The starting design is an antibody Fv modelled against linear gramicidin synthase subunit B from Actinomycetes, in a sequence that may represent just one domain of that protein. Both antibody chains rest on a patch made of helices and the loop that links them.

Target: MIRGPAWFRRRRLERELTEVWCAVLRRERIGRTDRFADLGGDSIAAVRIVNALADRLGTDLSVRVLLETQTVAGMAERVLAPGDGEAGP

Starting design: VH: DVQLQESGPSLVKPSQTLSLTCSVTGDSISRKVWSWIRKFPGNRLEYMGYVDRDGKTYYNPSLKSRISITRDTSKNQYYLDLNSVTTEDTATYYCANWSLKYWGQGTLVTVSA VL: DIVLTQSPATLSVTPGNSVSLSCRASQSILQVLHWYQQKSHESPRLLIKAASIRESGIPSRFSGSGSGTDFTLSINSVETEDFGMYFCQQNLDHLWTFGGGTKLEIK

The predicted pose of the binder on its target:
Amino acid sequence: MIRGPAWFRRRRLERELTEVWCAVLRRERIGRTDRFADLGGDSIAAVRIVNALADRLGTDLSVRVLLETQTVAGMAERVLAPGDGEAGP
Amino acid sequence: DVQLQESGPSLVKPSQTLSLTCSVTGDSISRKVWSWIRKFPGNRLEYMGYVDRDGKTYYNPSLKSRISITRDTSKNQYYLDLNSVTTEDTATYYCANWSLKYWGQGTLVTVSA
Amino acid sequence: DIVLTQSPATLSVTPGNSVSLSCRASQSILQVLHWYQQKSHESPRLLIKAASIRESGIPSRFSGSGSGTDFTLSINSVETEDFGMYFCQQNLDHLWTFGGGTKLEIK
Repeated sequence: MIRGPAWFRRRRLERELTEVWCAVLRRERIGRTDRFADLGGDSIAAVRIVNALADRLGTDLSVRVLLETQTVAGMAERVLAPGDGEAGP
Repeated sequence: DVQLQESGPSLVKPSQTLSLTCSVTGDSISRKVWSWIRKFPGNRLEYMGYVDRDGKTYYNPSLKSRISITRDTSKNQYYLDLNSVTTEDTATYYCANWSLKYWGQGTLVTVSA
Repeated sequence: DIVLTQSPATLSVTPGNSVSLSCRASQSILQVLHWYQQKSHESPRLLIKAASIRESGIPSRFSGSGSGTDFTLSINSVETEDFGMYFCQQNLDHLWTFGGGTKLEIK
């Protein structure tokens, strides 16, 4: 478990998300509020990002969530939010 | 190389709980997302749900009242429990990773009196 | 629910000929559509991801196209090892669905 204040954990997660986005979108730098569409992101890139997030970071964000939030910051907020599955059966 | 293998009973009586184990080798389950899928007679596939790195789950709404997916990272295993089964739950059950690239071999579970 | 409808249900072909398999979605899924092959007594095998991206190790005779609601898997010069079931699958959001499948069989 990563320890520290919530803002520190969010910042670390944003760095990890940014690395995945940069790799898939072939960018040296992506700002935390740069919009996926403005960066040339398309649905193929979105699938690649989502798969890499699940595989490398164990996150369960969908393509729809990426397209709705559009930003690294928005995705990080969704990762840190309580999930639907906590309701269980 | 990641390998997945399902295990559990091949025969379950109606109204009982169907319980299966997926054993994962070649990778740790603790930081990845893992799925259950089933194939009915007649070749219809149904995605059942997944468990993520934090133990959060997603369940197919058609199964939500009956399904539970859990994991034990110390055994590198994750599990499917399906309650109150009927003969319509007869299927081959698969475990798989998030992208559905790596699949177990499948295990046929028959629900019959 | 996003319903995927595959056609035809069965496709008979002589090896060496080319075929196309159709998958139609009940609503736009952009390009978030994947193709799988399943031979008898085997687990599904991922062929194509994101409508058009061939998975590593998949022969170049397999190709995918489409976006929105209409998708096609093409197999140029079918080989005897290609016979079996083919499924499309979408995961635009958390409710993932599969098509009903196309059986490719020898003519």

All structures and outcomes here are computed, not measured, and real binding may differ. Binder residues carry H: for the heavy chain or L: for the light chain, and target residues have no prefix. Numbering runs sequentially along each chain, without an antibody scheme.

The heavy chain covers the target from V50 to D60. H:V33 and H:W98 lie against A54, H:R31 and H:R53 hydrogen-bond to G58 backbone to backbone, and H:Y50 and H:D52 meet D60. The light chain sets L:Q31, L:V32, L:A50 and L:I53 along the helix bearing I44 and V47, while L:L92 covers V63 and, together with L:D93, meets R64. Each variant is made from and compared with the reference, the best design so far, which at first is this one.

H:Y59N in CDR-H2, paired with L:D93S in CDR-L3, ranks far lower. H:Y59 has no stable contact in the reference, whereas L:D93 forms a salt bridge with R64. The variant cannot be placed reliably on the target. Losing the charge pair is a plausible cause, though the two replacements are not separated.

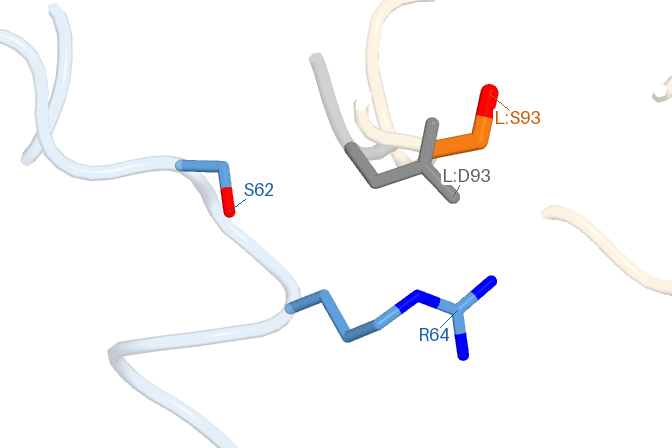
L:D93S laid onto the reference pose near S62 and R64, with the old side chain gray, the new one orange and target residues blue. Dashes in these pictures mark polar contacts in a single prediction; the text goes by what most predictions agree on, which may be fewer bonds.

H:R53L, in CDR-H2, is strongly disfavored by the calculation. Arginine hydrogen-bonds to the backbone of L57 and pairs its own backbone with that of G58. Leucine touches M1 and G58 but makes neither bond, and the contacts of H:V33 with A54 and H:T57 with G85 also go. This helix end appears to need a polar partner more than a greasy one.

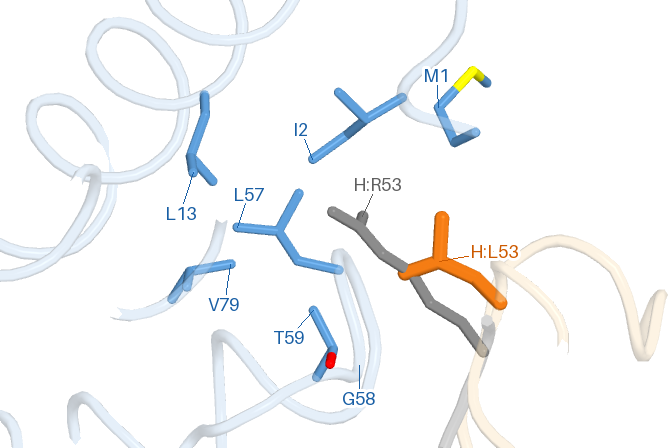
H:R53L with target residues M1, L57, G58 and T59.

Combining L:A50L and L:I53Q in CDR-L2 is predicted to diminish binding greatly. In the reference, the small alanine fits against I44 and V47, and the isoleucine also leans on I44. No dependable arrangement emerges for the variant. Leucine may crowd the helix, glutamine may suit the nonpolar surface poorly, or both.

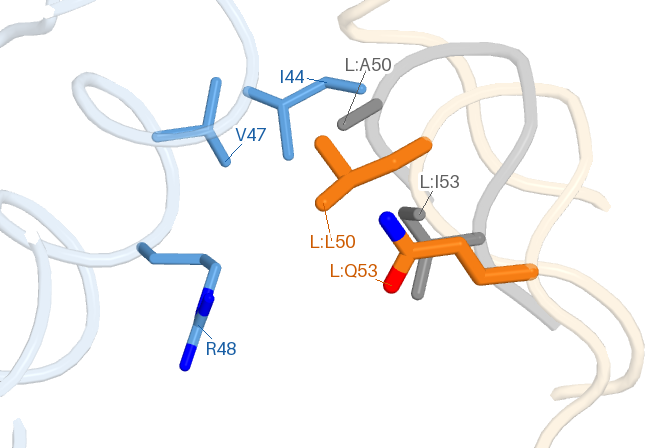
L:A50L and L:I53Q beside I44, V47 and R48.

With L:L92Q in CDR-L3, the design ranks much lower. Leucine lies against V63 and R64 while its backbone hydrogen-bonds to that of R64; with glutamine, the docking becomes uncertain. Since glutamine has the same backbone atoms, the likely loss is the nonpolar side-chain fit that holds them in position.

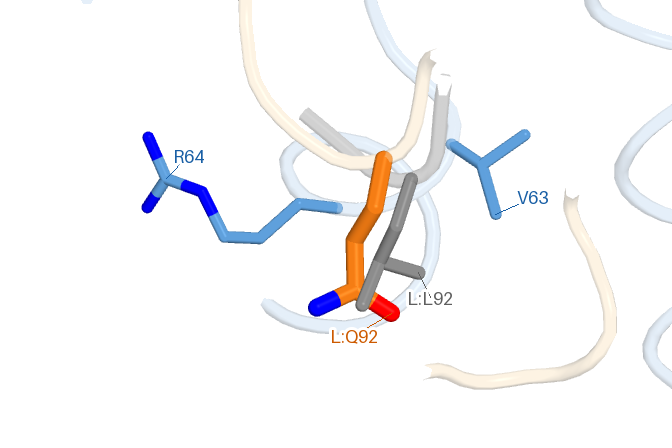
L:L92Q next to V63 and R64.

H:R53S together with H:W98F, in CDR-H3, is favored by the calculation. Serine keeps the backbone pairing with G58 and also hydrogen-bonds to the backbones of L57 and G58, consistent with a preference for a polar group here. Phenylalanine retains tryptophan's contacts with V50 and A54 but leaves D60, whose backbone gains a bond from H:Y50. Neither replacement can be credited alone, and both pass into the new reference.

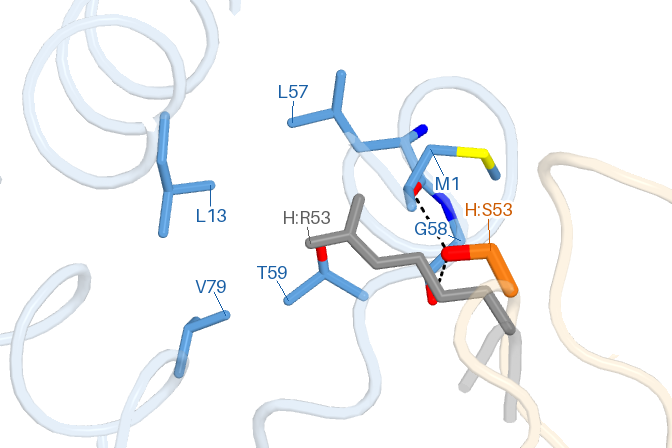
H:R53S by the target stretch of L57, G58 and T59.

The variant carrying H:Y59F and L:L92G ranks far below this reference. H:Y59 only grazes A87 and G88, while L:L92 has both packing and backbone bonds with V63 and R64. The variant finds no convincing position on the target. Glycine removes the side chain and may loosen the loop, which would fit the result for L:L92Q, although H:Y59F could contribute.

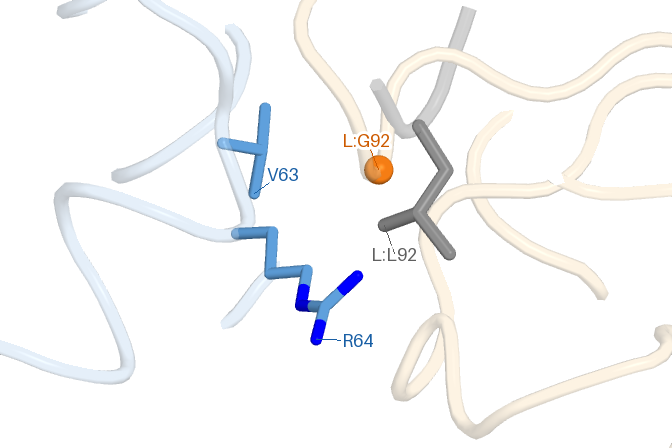
L:L92G opposite V63 and R64.

H:R31L in CDR-H1 and L:Q27Y in CDR-L1 are, as a pair, heavily disfavored. Leucine preserves the backbone bond to G58 and removes a positive charge near the target's R12. Tyrosine loses glutamine's faint contact with R64, and elsewhere H:D52 stops resting against D60. These modest changes do not readily explain so large a drop.

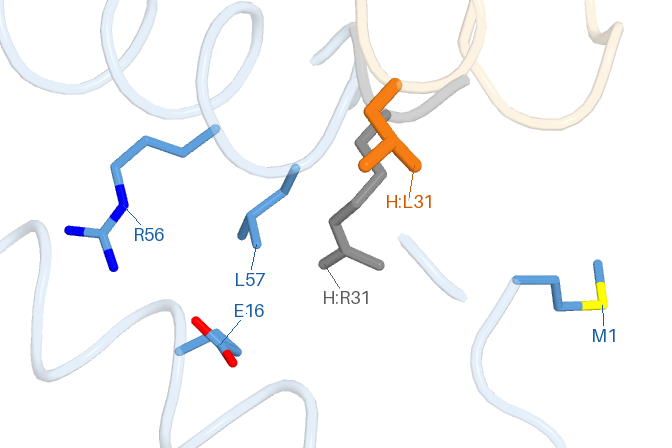
H:R31L with M1, E16, R56 and L57 of the target.

H:D52N, in CDR-H2, is predicted to boost binding. Aspartate holds a negative charge close to the equally negative D60. Asparagine is nearly the same shape but neutral, and it hydrogen-bonds to D60, so repulsion probably gives way to attraction. H:F98 now reaches D60 as well, while H:Y50 gives up its bond to that residue's backbone. This variant becomes the reference.

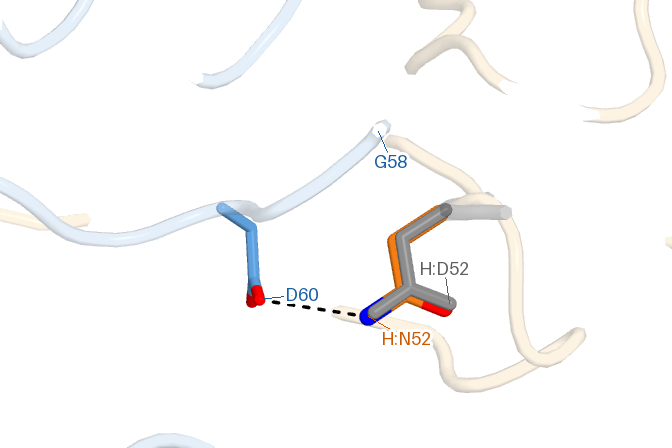
H:D52N alongside G58 and D60.

L:I53L leaves the ranking about where it is. Isoleucine contacts I44, whereas leucine contacts R48, one turn along the helix. One patch of packing seems to substitute for the other, and the replacement is not kept.

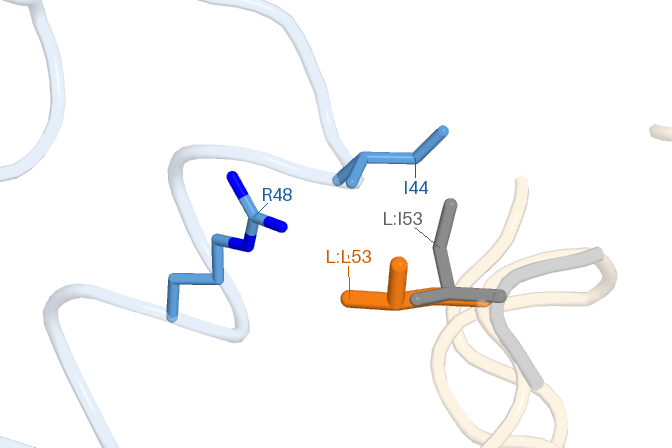
L:I53L with the helix residues I44 and R48.

The calculation is essentially indifferent to H:K56R in CDR-H2. Lysine brushes V79, and arginine brushes V79 and G83. Both are long, positive side chains with little hold on the target, which may be why the exchange matters so little. Lysine stays.

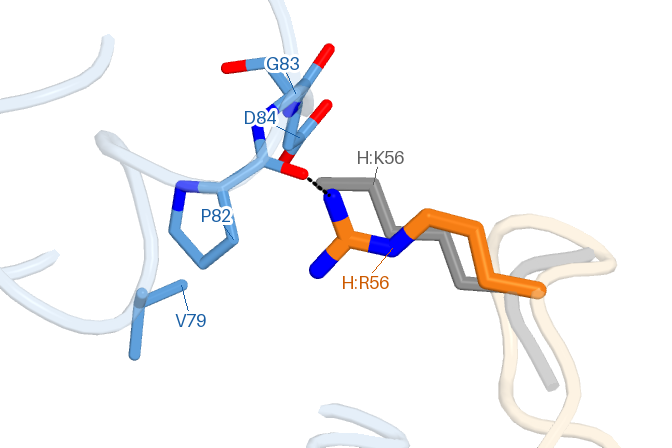
H:K56R near V79, P82, G83 and D84.

Putting H:N97H in CDR-H3 together with L:D93Y is predicted to diminish binding sharply. Histidine turns a marginal contact with D55 into a hydrogen bond, and L:H34 gains contact with V47. Tyrosine still lies against R64 but lacks aspartate's salt bridge to it and hydrogen bond to S62. L:L92 also loses its backbone bond to R64, and H:F98 leaves V50. As with L:D93S, suspicion falls on the missing carboxylate, but again a second replacement is present.

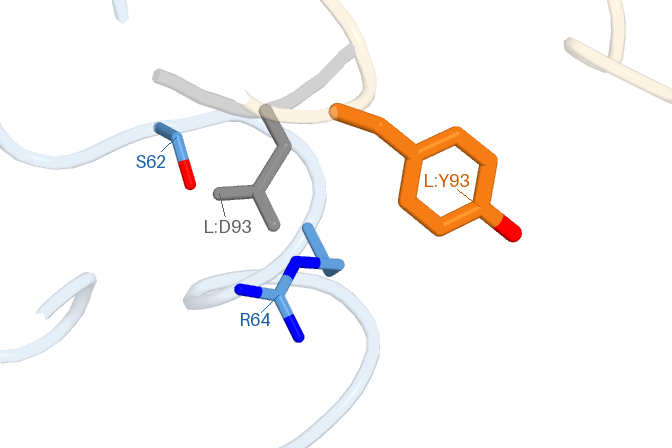
L:D93Y beside S62 and R64.

H:V33K in CDR-H1, combined with L:L92Q, ranks far lower. Valine nestles against A54, G58 and T59, and leucine against V63 and R64; the variant's placement is too uncertain to read new contacts. A long, charged lysine may fit the valine's space badly, but L:L92Q already causes a large drop alone, so the cost of H:V33K is unknown.

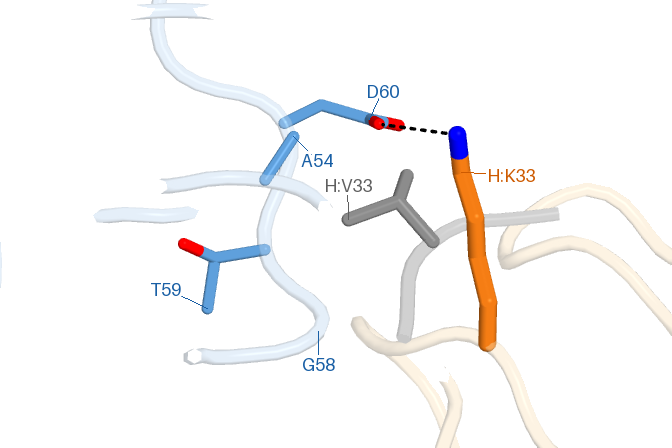
H:V33K among A54, G58, T59 and D60.

H:K56R with L:H94K, in CDR-L3, ranks level with the reference. Arginine extends lysine's glancing contact with V79 along the target's C-terminal tail. L:H94 only skims D60 and S62, while L:K94 forms salt bridges with D60 and D84. Such charge pairs may gain little over interacting with water, and neither replacement is carried forward.

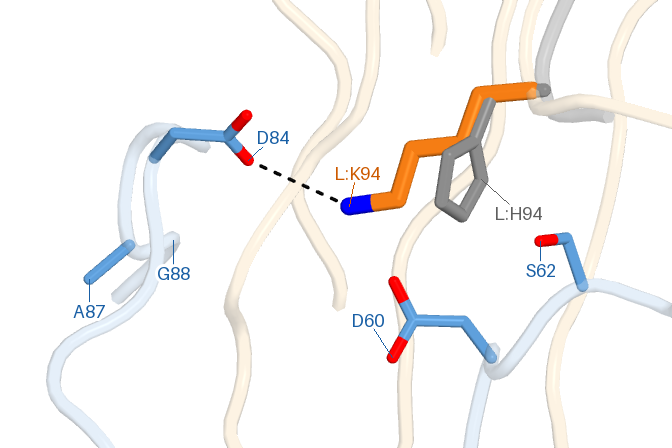
L:H94K with D60, S62 and D84.

L:Q31N, in CDR-L1, is disfavored by the calculation. Glutamine hydrogen-bonds to S43 and rests on I44. Asparagine, shorter by a methylene group, keeps the bond but loses I44, suggesting that the length of this side chain matters along with its amide.

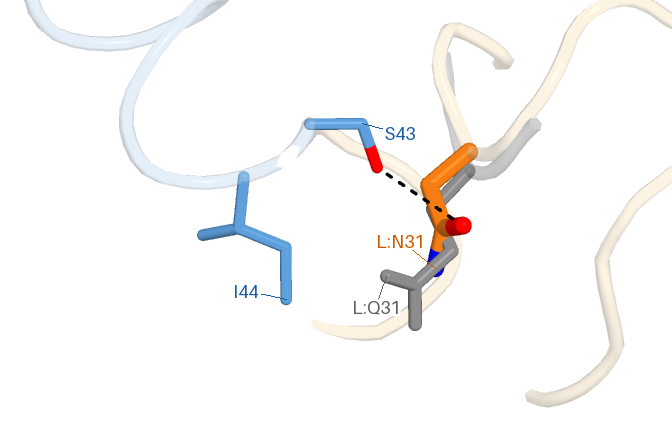
L:Q31N next to S43 and I44.

Joining H:K56R and L:I53L makes no appreciable difference to predicted binding. Arginine now hydrogen-bonds to the backbone of V79, leucine again trades I44 for R48, and L:H34 picks up V47. The replacements are as neutral together as apart, despite the added contacts, and the reference stands.

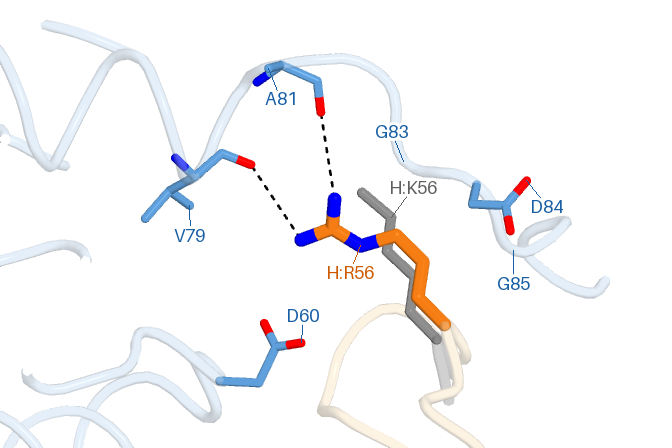
H:K56R with V79, A81, G83 and nearby target residues.

On its own, L:H94K is neither favored nor disfavored. Histidine's light contacts with D60 and S62 give way to a salt bridge with D84. That partner lies in a tail rich in glycine and proline, which may be too mobile to offer a useful anchor. Histidine is retained.

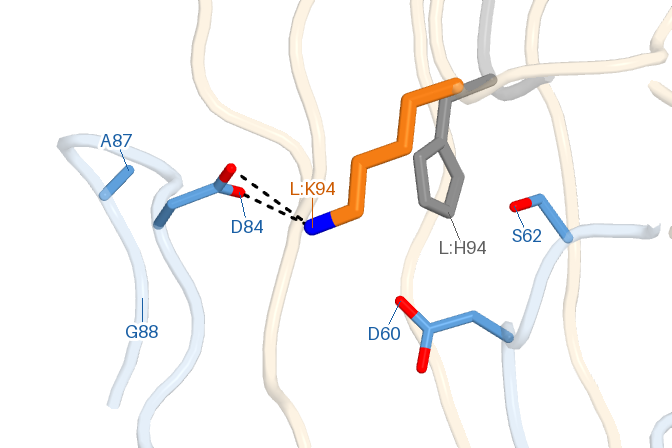
L:H94K in relation to D60, S62, D84, A87 and G88.

H:N52R plus L:V32I, in CDR-L1, ranks lower. Arginine replaces asparagine's hydrogen bond to D60 with a salt bridge, isoleucine adds S43 to valine's contacts with V47 and V63, and L:H34 reaches V47. However, H:F98 loses V50 and L:Q31 loses I44. Extra bulk at either position may disturb its neighbors enough to outweigh the gains.

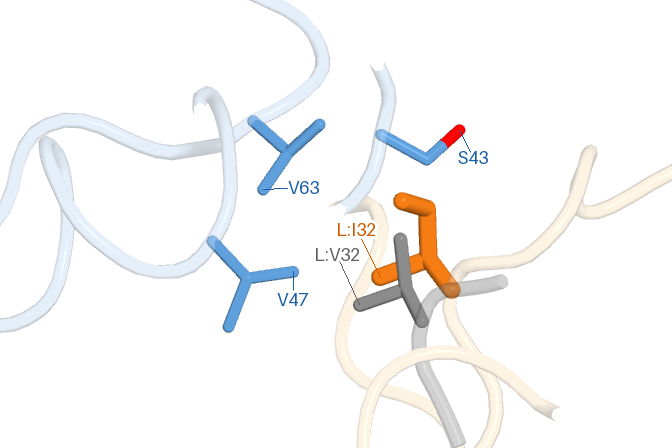
L:V32I facing S43, V47 and V63.

The calculation for H:F98V with L:L92W strongly disfavors the pair. Valine keeps only A54 from phenylalanine's contacts with V50, A54 and D60. Tryptophan preserves leucine's interactions and adds L67 and a backbone hydrogen bond to S62. The binder shifts, however: H:Y50 loses its bond to D60 and L:A50 leaves I44, while H:K56 bonds to the backbone of A81. Shrinking one side chain while enlarging another may unsettle the fit, but their shares cannot be told apart.

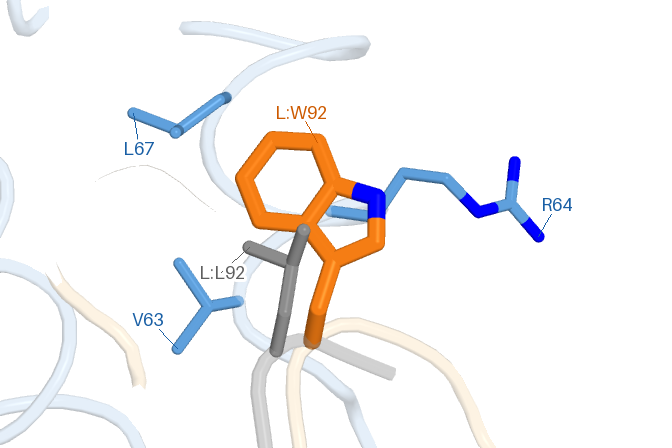
L:L92W with V63, R64 and L67.

The best design overall carries H:D52N, H:R53S and H:W98F. It ranks far higher than the start, and its interface is predicted with moderate confidence.

Final design: VH: DVQLQESGPSLVKPSQTLSLTCSVTGDSISRKVWSWIRKFPGNRLEYMGYVNSDGKTYYNPSLKSRISITRDTSKNQYYLDLNSVTTEDTATYYCANFSLKYWGQGTLVTVSA VL: DIVLTQSPATLSVTPGNSVSLSCRASQSILQVLHWYQQKSHESPRLLIKAASIRESGIPSRFSGSGSGTDFTLSINSVETEDFGMYFCQQNLDHLWTFGGGTKLEIK

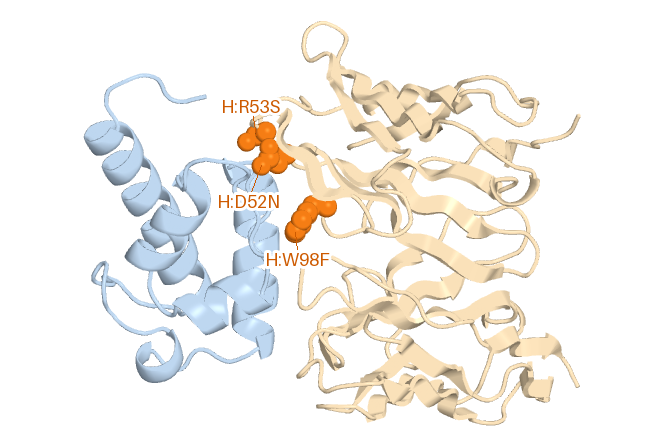
The whole final complex, with the target pale blue, the binder pale orange and the side chains from H:D52N, H:R53S and H:W98F as orange spheres.

Against this target, the predictions favor compact hydrogen-bonding side chains along the stretch from L57 to D60. The clearest case is neutral H:N52 in place of an acid beside D60, where H:Y50 also bonds. H:S53 supplies a polar partner for the backbone of L57 and G58, and aromatic H:F98 covers V50 and A54, though their benefit is seen only jointly. H:R31 and H:V33 complete this side of the interface.

On the light chain, the favored pattern is a medium-sized nonpolar L:L92 against V63 and R64, an acidic L:D93 paired with R64, and an L:Q31 long enough to reach both S43 and I44. Small nonpolar L:V32 and L:A50 cover V47. The evidence is direct for L:L92 and L:Q31, and comes from paired replacements for the rest.

The predictions argue against leucine at H:53, a polar side chain at L:92 and a shorter one at L:31. More tentatively, they discourage removing the charge at L:93 or greatly changing side-chain size in the packed center. The replacements tried at H:56, L:53 and L:94 are tolerated but bring no expected gain in binding, so preserving the central fit counts for more than adding contacts at its edge.